# An antibody Fv against a Vibrio phosphotransferase system IIA component

The target was a phosphotransferase system IIA component from Vibrio, possibly a single domain of that protein.

Target sequence: MVIQFKSGKIILTPHEVVVRLGDTNFATLQADADMITLMTNGANIMIANGSGSKWSIKLDDETQLQTIAQTLGCDVL

Starting Fv: VH: QVQLVQSGAEVKKPGASVKVSCKASGYTFGNSNVHWVRQAPGQGLEWMGYIYPSRGNTKYNEKFRGKATMTSDTSASTAYMELSSLRSDDTAVYYCARGANGKRSFAYWGQGTTVTVSS VL: DIVMTQSPSTLSASVGDRVTITCKASQDINKHLAWYQQKPGKAPKLLISDATTLQSGVPSRFSGSGSGTEFTLTISSLQPDDFATYFCQQTDSEVSTFGQGTKLEIK

Backbone model:
């Protein structure tokens, strides 16, 4: 599944997420699904806290956040 | 504490329907899939499908499409599964379950609801 | 659907025994396998996720191994509380499937 957002695109499989930033894919972020936490309540942040890397990105809206939560089965705070 | 509490046992006749409830607490109900799993007497476990309550989106195991209908009431933090046109082979224990973080393994289970279909 | 086959279907053992239950998948499921314990009249209890990850509160005598298509649940020293039915579950596909179960009985 692919989610288009203002900062690029988010590629979802059942087990991982890949974020490609910008129109030219100038950066790529990856995390396994069990390393993802989502923050709602106006923040709309996806946080990855993996063993080798830690990152966060801001999502455009809560609809994108809920799509990620449904697809990965990850926690929402 | 994540908790799933199901409605009580049901005895039904063939051709009837039944609606099993699963009340959730200890997490944001709308933002997590609620799965349903069936266990017929003396048999194994069968995944039936899930509902994502905030959007009402469902995914069904094709075996149960048309037999089971999954719904939810977010204001009551409750998921429902309705079984239609009951037959004797629908006799089973029905569980609601929730996955572990980022996984489809079920860390949280309801206590089960026994549905008995007999003439 | 991914078919999960457990062996044996029934296992008789004594307290203190080392027991092994095997689960085979009809295709490569990576590490995406869970093990459950179920006692009569109760919901299944998750023991192990992702083939090897022991769940909180599960005794260390339980362990899991394997990847790809073959997986093993091991109980190193069987206790009276361990007589139950055990199920594997593939968690690789959105359409999840379970093994048929292994009943562990007292000898």
């Amino acid at each position: 599944m692919v989610i288009q957002f203002k900062s690029g695109k988010i590629i979802l499989t059942p087990h991982e997420v890949v974020v490609r930033l910008g129109d030219t894919n100038f950066a790529t972020l990856q995390a396994d699904a069990d390393m993802i936490t989502l923050m709602t309540n106006g923040a709309n942040i996806m946080i990855a806290n993996g063993s080798g890397s830690k990152w966060s990105i801001k999502l455009d809206d809560e609809t994108q956040l809920q799509t990620i939560a449904q697809t990965l089965g990850c926690d929402v705070l | 504490q994540v908790q799933l509490v199901q409605s009580g046992a049901e005895v039904k006749k063939p051709g009837a329907s039944v609606k099993v409830s699963c009340k959730a607490s200890g997490y944001t109900f709308g933002n997590s899939n609620v799965h349903w799993v069936r266990q017929a007497p003396g048999q194994g476990l069968e995944w039936m499908g899930y509902i994502y309550p905030s959007r009402g989106n469902t995914k069904y195991n094709e075996k149960f499409r048309g037999k089971a209908t999954m719904t939810s009431d977010t204001s009551a933090s409750t998921a429902y599964m309705e079984l239609s046109s009951l037959r004797s082979d629908d006799t089973a224990v029905y569980y609601c379950a929730r996955g572990a973080n980022g996984k489809r393994s079920f860390a949280y289970w309801g206590q089960g609801t026994t549905v008995t279909v007999s003439s | 659907d991914i078919v999960m086959t457990q062996s044996p279907s029934t296992l008789s053992a004594s307290v203190g025994d080392r027991v092994t239950i095997t689960c085979k998948a009809s295709q490569d499921i990576n590490k995406h396998l869970a093990w459950y314990q179920q006692k009569p009249g109760k919901a299944p209890k998750l023991l192990i996720s992702d083939a090897t990850t022991l769940q909180s509160g599960v005794p260390s005598r339980f362990s899991g191994s394997g990847s790809g298509t073959e997986f093993t649940l091991t109980i190193s020293s069987l206790q009276p509380d361990d007589f139950a039915t055990y199920f594997c579950q593939q968690t690789d596909s959105e359409v999840s499937t379970f093994g048929q179960g292994t009943k562990l009985e007292i000898k």

The site combined a helical stretch around Q66 and Q70, the following loop from G73 to V76, the nearby D34, and a loop carrying P14 and H15. Target residues have no prefix here, while H: and L: mark the antibody's heavy and light chains, each numbered sequentially. Every structure and every judgment of binding came from computer prediction, not measurement.

## The helix and its neighboring loops

The first mutant, H:Y52S, sent computed binding sharply down from the starting design. This CDR-H2 tyrosine had rested against Q66, A69 and Q70, and with serine the complex could not be modelled reliably. Serine was probably too small to cover that face of the helix.

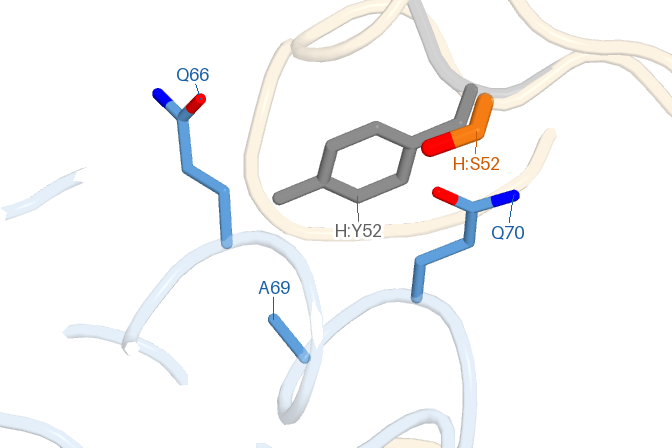
H:Y52S laid onto the earlier pose beside Q66, A69 and Q70, with the old side chain gray, the new one orange and target residues blue. Only one of the repeated predictions is pictured each time, with dashes for its possible hydrogen bonds; the description keeps to bonds found in a majority of the models.

Pairing H:N57G with H:G102R made the modelled interaction weaker. H:N57 in CDR-H2 had only grazed Q70, whereas H:G102 in CDR-H3 had formed a main-chain hydrogen bond with the backbone of G73. An arginine may have crowded that close approach, but the pose was uncertain and the changes could not be separated.

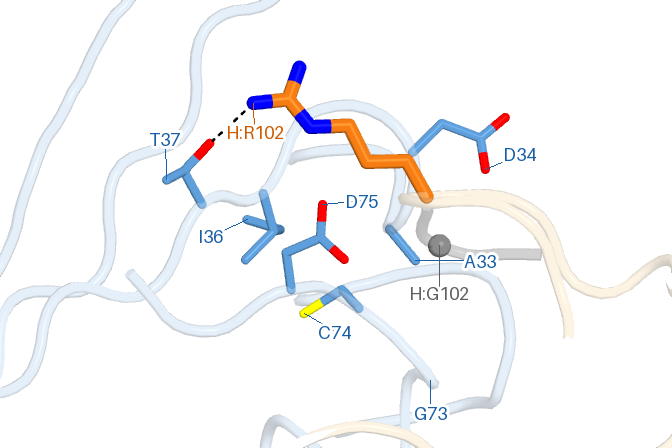
H:G102R near D34, G73, C74 and D75.

With L:H32Q, computed binding fell steeply. The CDR-L1 histidine had lain against the target's H15, and the mutant had no dependable pose. Glutamine can form hydrogen bonds but lacks a flat ring, which may be what H15 needed from its partner.

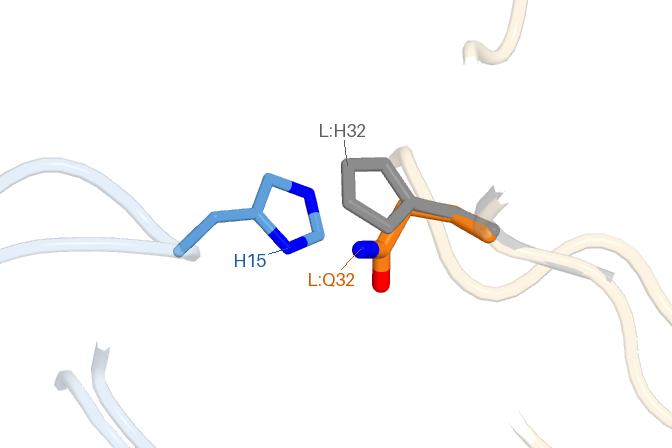
L:H32Q laid onto the earlier pose beside H15.

## CDR-H3 and the light chain at H15

H:A100R together with L:D92E left computed binding about level, and neither was kept at this stage. Arginine in CDR-H3 only brushed G73, as alanine had, and glutamate in CDR-L3 preserved a backbone hydrogen bond to H15. Neither longer side chain found a new partner.

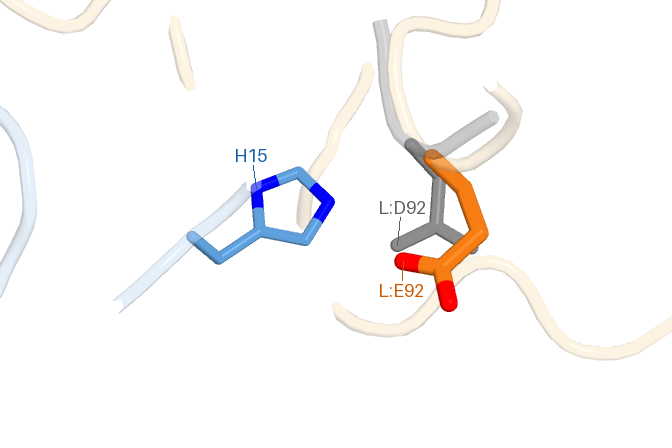
L:D92E beside H15.

When H:N101H accompanied L:D92E, computed binding went up, and this became the best design so far. H:N101 had leaned on D75 and hydrogen-bonded to the backbones of D34 and D75. Histidine retained those contacts, added bonds to the I36 backbone and the D75 side chain, and settled against D34 and C74. Its larger polar ring plausibly filled this space better. Since L:E92 showed no new contact, histidine was the likelier contributor, although it was not tested alone.

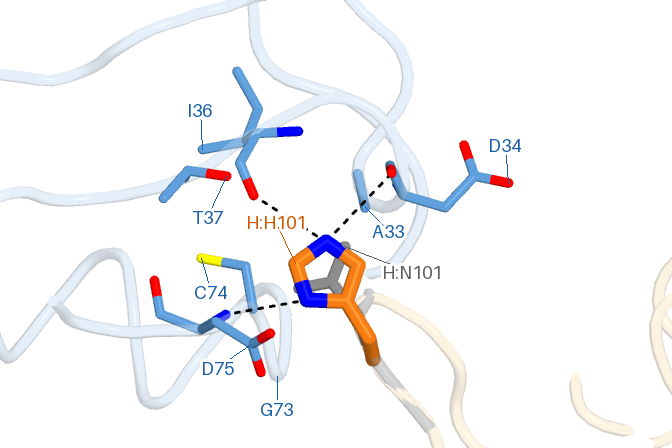
H:N101H among D34, I36, C74 and D75.

The next mutant added H:R104Y and L:H32Y, and the modelled interaction became weaker than in the best design so far. Like the arginine, H:Y104 touched P14 and hydrogen-bonded to the T71 backbone, while L:Y32 stayed against H15. The contacts did not explain the decline, though CDR-H3 had lost a positive charge.

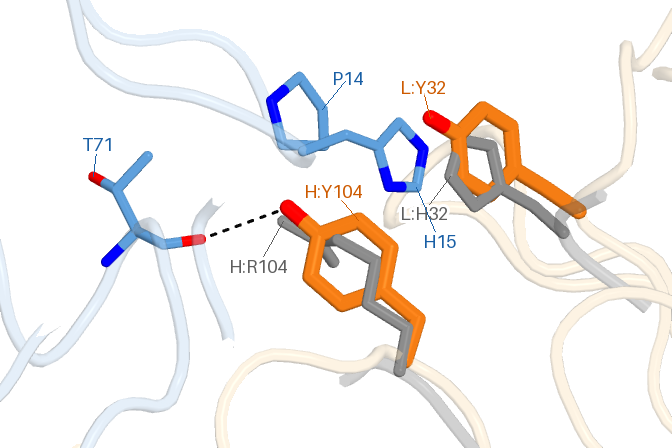
H:R104Y and L:H32Y with P14, H15 and T71.

## The heavy chain along Q66 to G73

H:Y52T weakened the modelled interaction greatly. The ring that had covered Q66, A69 and Q70 was gone, and no trustworthy pose emerged. Threonine, like serine, offers a hydroxyl on a short side chain, which apparently could not replace a broad packing surface.

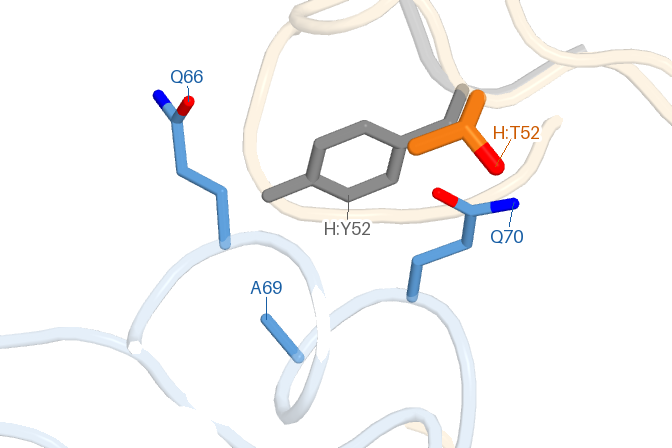
H:Y52T laid onto the earlier pose beside Q66, A69 and Q70.

A large drop in computed binding followed H:Y52N combined with H:R104Y. These changes replaced both the ring on the helix and the arginine at P14 and T71, leaving the antibody's placement uncertain. A small polar amide at H:52 fitted the pattern of serine and threonine, but H:R104Y may have shared the cost.

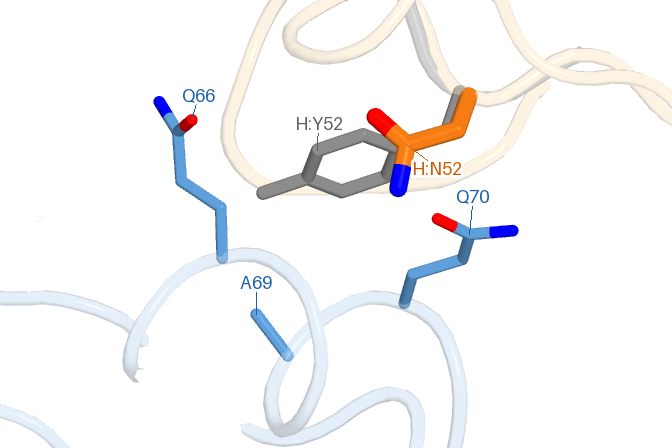
H:Y52N laid onto the earlier pose beside Q66, A69 and Q70.

For H:Y52L with H:G102I, computed binding was again far lower. No reliable structure showed what became of the helix packing or the backbone bond to G73. Leucine is hydrophobic but not flat, and branched isoleucine adds bulk while restricting a backbone that glycine leaves flexible. Either could have disturbed the fit.

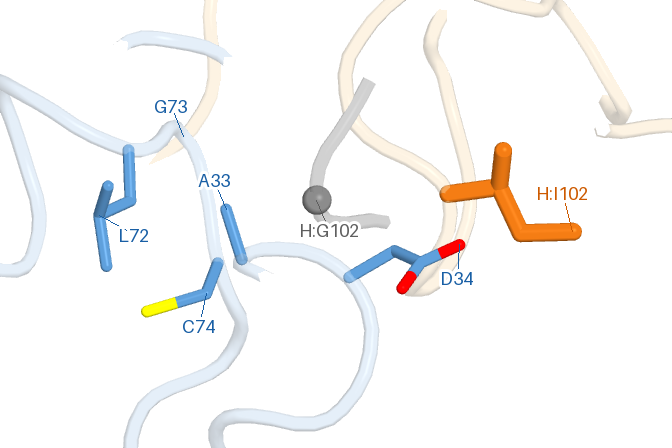
H:G102I near A33, D34, L72, G73 and C74.

## The loop from G73 to V76

H:T28N made the modelled interaction stronger and was carried forward. Threonine at this CDR-H1 position had made no consistent contact with the target, whereas asparagine hydrogen-bonded to the backbone of V76. Its amide reaches farther than threonine's hydroxyl, which probably brought the edge of the site within range.

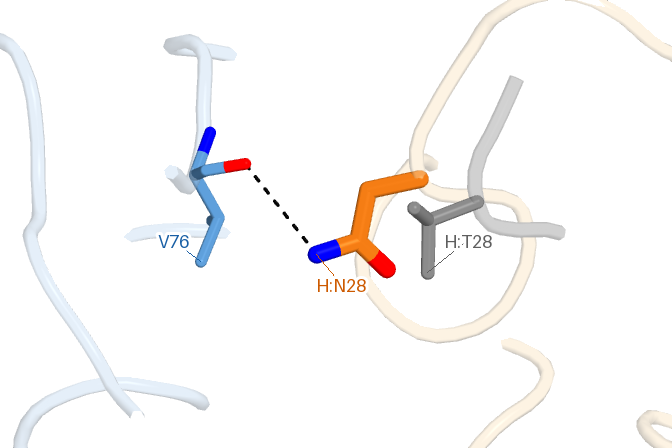
H:T28N beside V76.

Changing neighboring CDR-H3 residues, H:H101P and H:G102R, drove computed binding far down. The histidine had engaged D34, I36, C74 and D75, and the glycine had bonded to G73, but the mutant could not be placed with confidence. Proline has neither a polar side chain nor a backbone NH, and arginine may again have been too bulky.

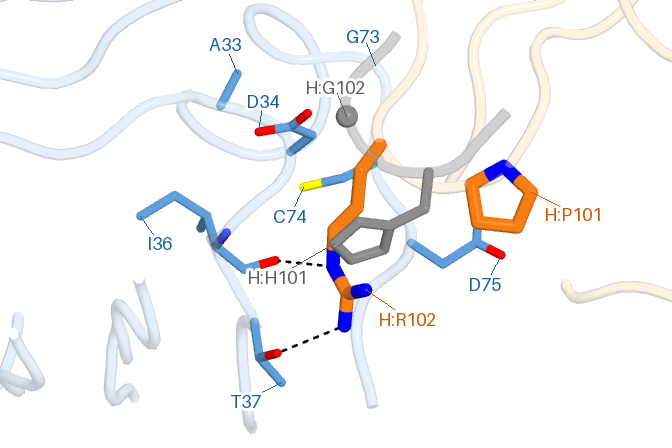
H:H101P and H:G102R near D34, I36, G73 and D75.

## H15 and the helix face

Computed binding rose with L:H32Y and L:T91Y, and both joined the best design so far. L:Y32 lay against H15 as histidine had, while L:91 in CDR-L3 only skimmed H15 before and after. The larger rings may have enclosed it more snugly, but the contacts showed no clear cause. L:H32Y had earlier appeared in a mutant predicted to bind more weakly, so it could not be credited alone.

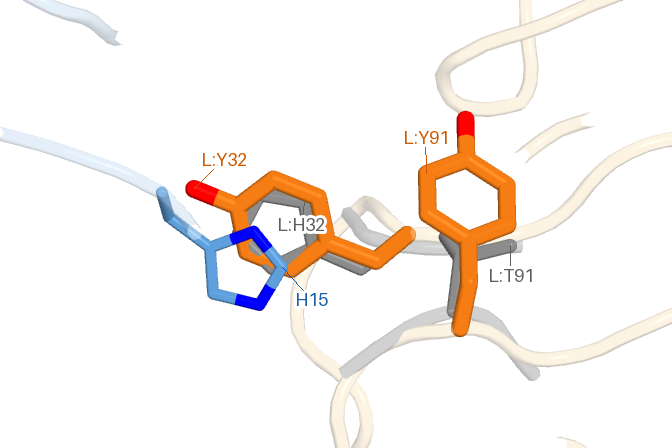
L:H32Y and L:T91Y around H15.

H:R55S, combined with the reversion L:Y91T, lowered computed binding. The CDR-H2 arginine had lain along Q66 and hydrogen-bonded to T67, whereas serine made only glancing contact with Q66 and Q70. L:T91 gained a backbone hydrogen bond to H15, and H:R104 regained its bond to the T71 backbone. These apparently did not make up for losing the long arginine, the tyrosine, or both.

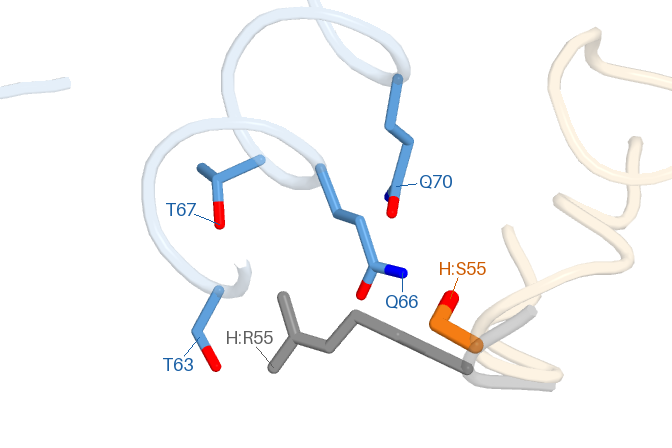
H:R55S near T63, Q66, T67 and Q70.

With H:Y52F the modelled interaction grew stronger, and the change was kept. Phenylalanine covered Q66, A69 and Q70 just as tyrosine had, and H:N31 gained a hydrogen bond to Q66. Alongside the other replacements at H:52, this suggested that the aromatic ring mattered and the hydroxyl was dispensable. Removing it may have let the surrounding polar groups pair more favorably.

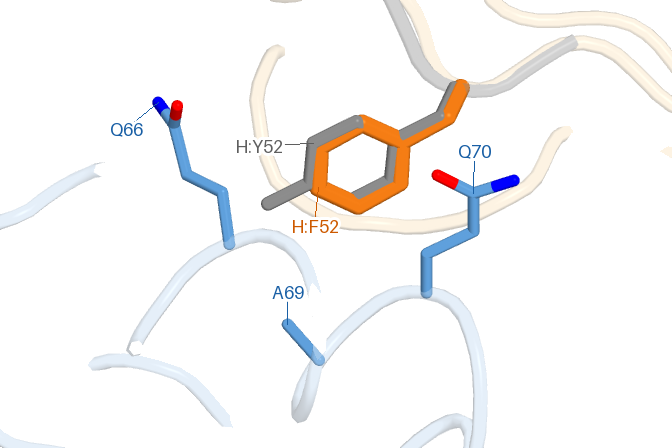
H:Y52F against Q66, A69 and Q70.

## The polar contacts at D75 and Q70

The reversion H:H101N plus H:R104F left computed binding essentially unchanged, so the pair was not adopted. By now the histidine's contacts had narrowed to D75. Asparagine also rested on D75, but bonded to the D34 and D75 backbones instead of the acidic side chain. Phenylalanine at H:104 traded P14 for T71 and L72. The changes may each have been neutral or may have offset one another.

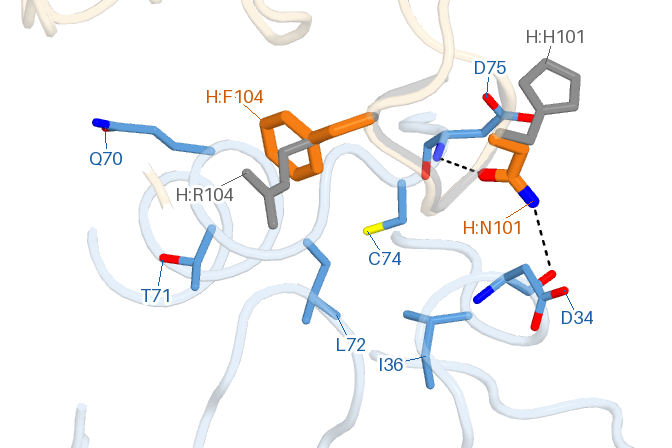
H:H101N and H:R104F with D34, T71, L72 and D75.

H:Y50H with H:R98N made the modelled interaction much weaker. H:Y50 in CDR-H2 had hydrogen-bonded to Q70, and H:R98 in CDR-H3 had formed a salt bridge with D75. The mutant gave no credible pose. Neutral asparagine cannot supply that charge pairing, and histidine may have been too short to reach Q70, but their separate costs were unknown.

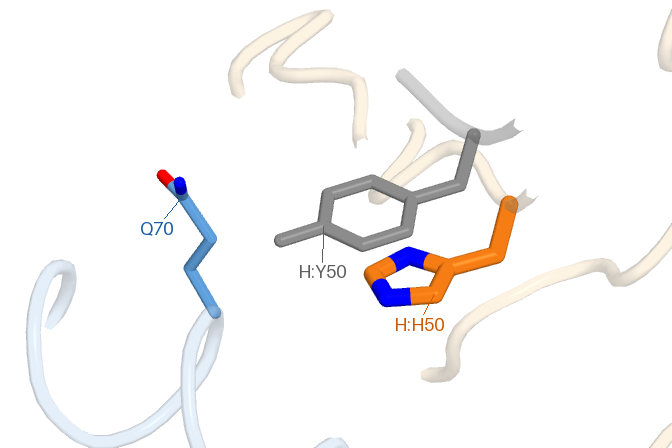
H:Y50H beside Q70.

## The whole interface

The best design overall carried H:T28N, H:Y52F, H:N101H, L:H32Y, L:T91Y and L:D92E. Its computed binding was far above that of the starting Fv, and its interface was predicted with confidence.

Final Fv: VH: QVQLVQSGAEVKKPGASVKVSCKASGYNFGNSNVHWVRQAPGQGLEWMGYIFPSRGNTKYNEKFRGKATMTSDTSASTAYMELSSLRSDDTAVYYCARGAHGKRSFAYWGQGTTVTVSS VL: DIVMTQSPSTLSASVGDRVTITCKASQDINKYLAWYQQKPGKAPKLLISDATTLQSGVPSRFSGSGSGTEFTLTISSLQPDDFATYFCQQYESEVSTFGQGTKLEIK

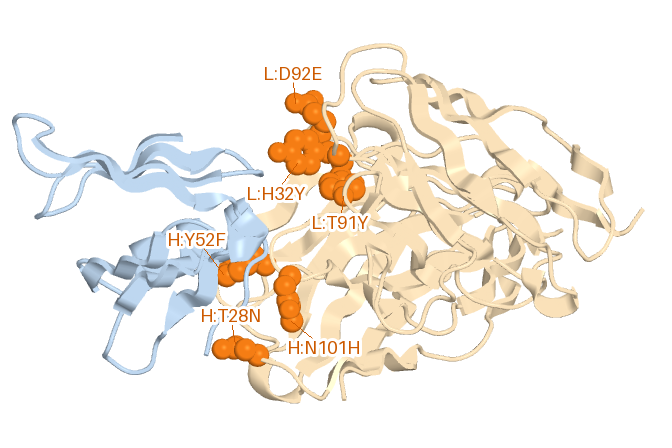
The final complex, with the target pale blue, the binder pale orange and side chains that differ from the start as orange spheres.

On the helix, the predictions favored an aromatic ring at H:52 over Q66, A69 and Q70, with phenylalanine ahead of tyrosine. Polar residues surrounded it in the final model: H:N31 and H:S54 bonded to Q66, while H:N33, H:Y50 and H:N57 bonded to Q70. The long side chain of H:R55 lay along Q66.

At the acidic patch, the favored design paired H:R98 with D75 and H:K103 with D34, although the lysine was never varied. It placed a hydrogen-bonding side chain at H:101 and glycine at H:102, against the G73 backbone. Asparagine was preferred to threonine at H:28, though its bond to V76 was not evident in the final model. Near P14 and H15, the predictions favored retaining H:R104 and a ring at L:32, best as tyrosine together with L:Y91.

The clearest things to avoid were small polar residues at H:52 and glutamine at L:32. On the less direct evidence of paired changes, the predictions also disfavored bulk at H:102, proline at H:101, leucine at H:52, and shorter side chains at H:50, H:55 and H:98.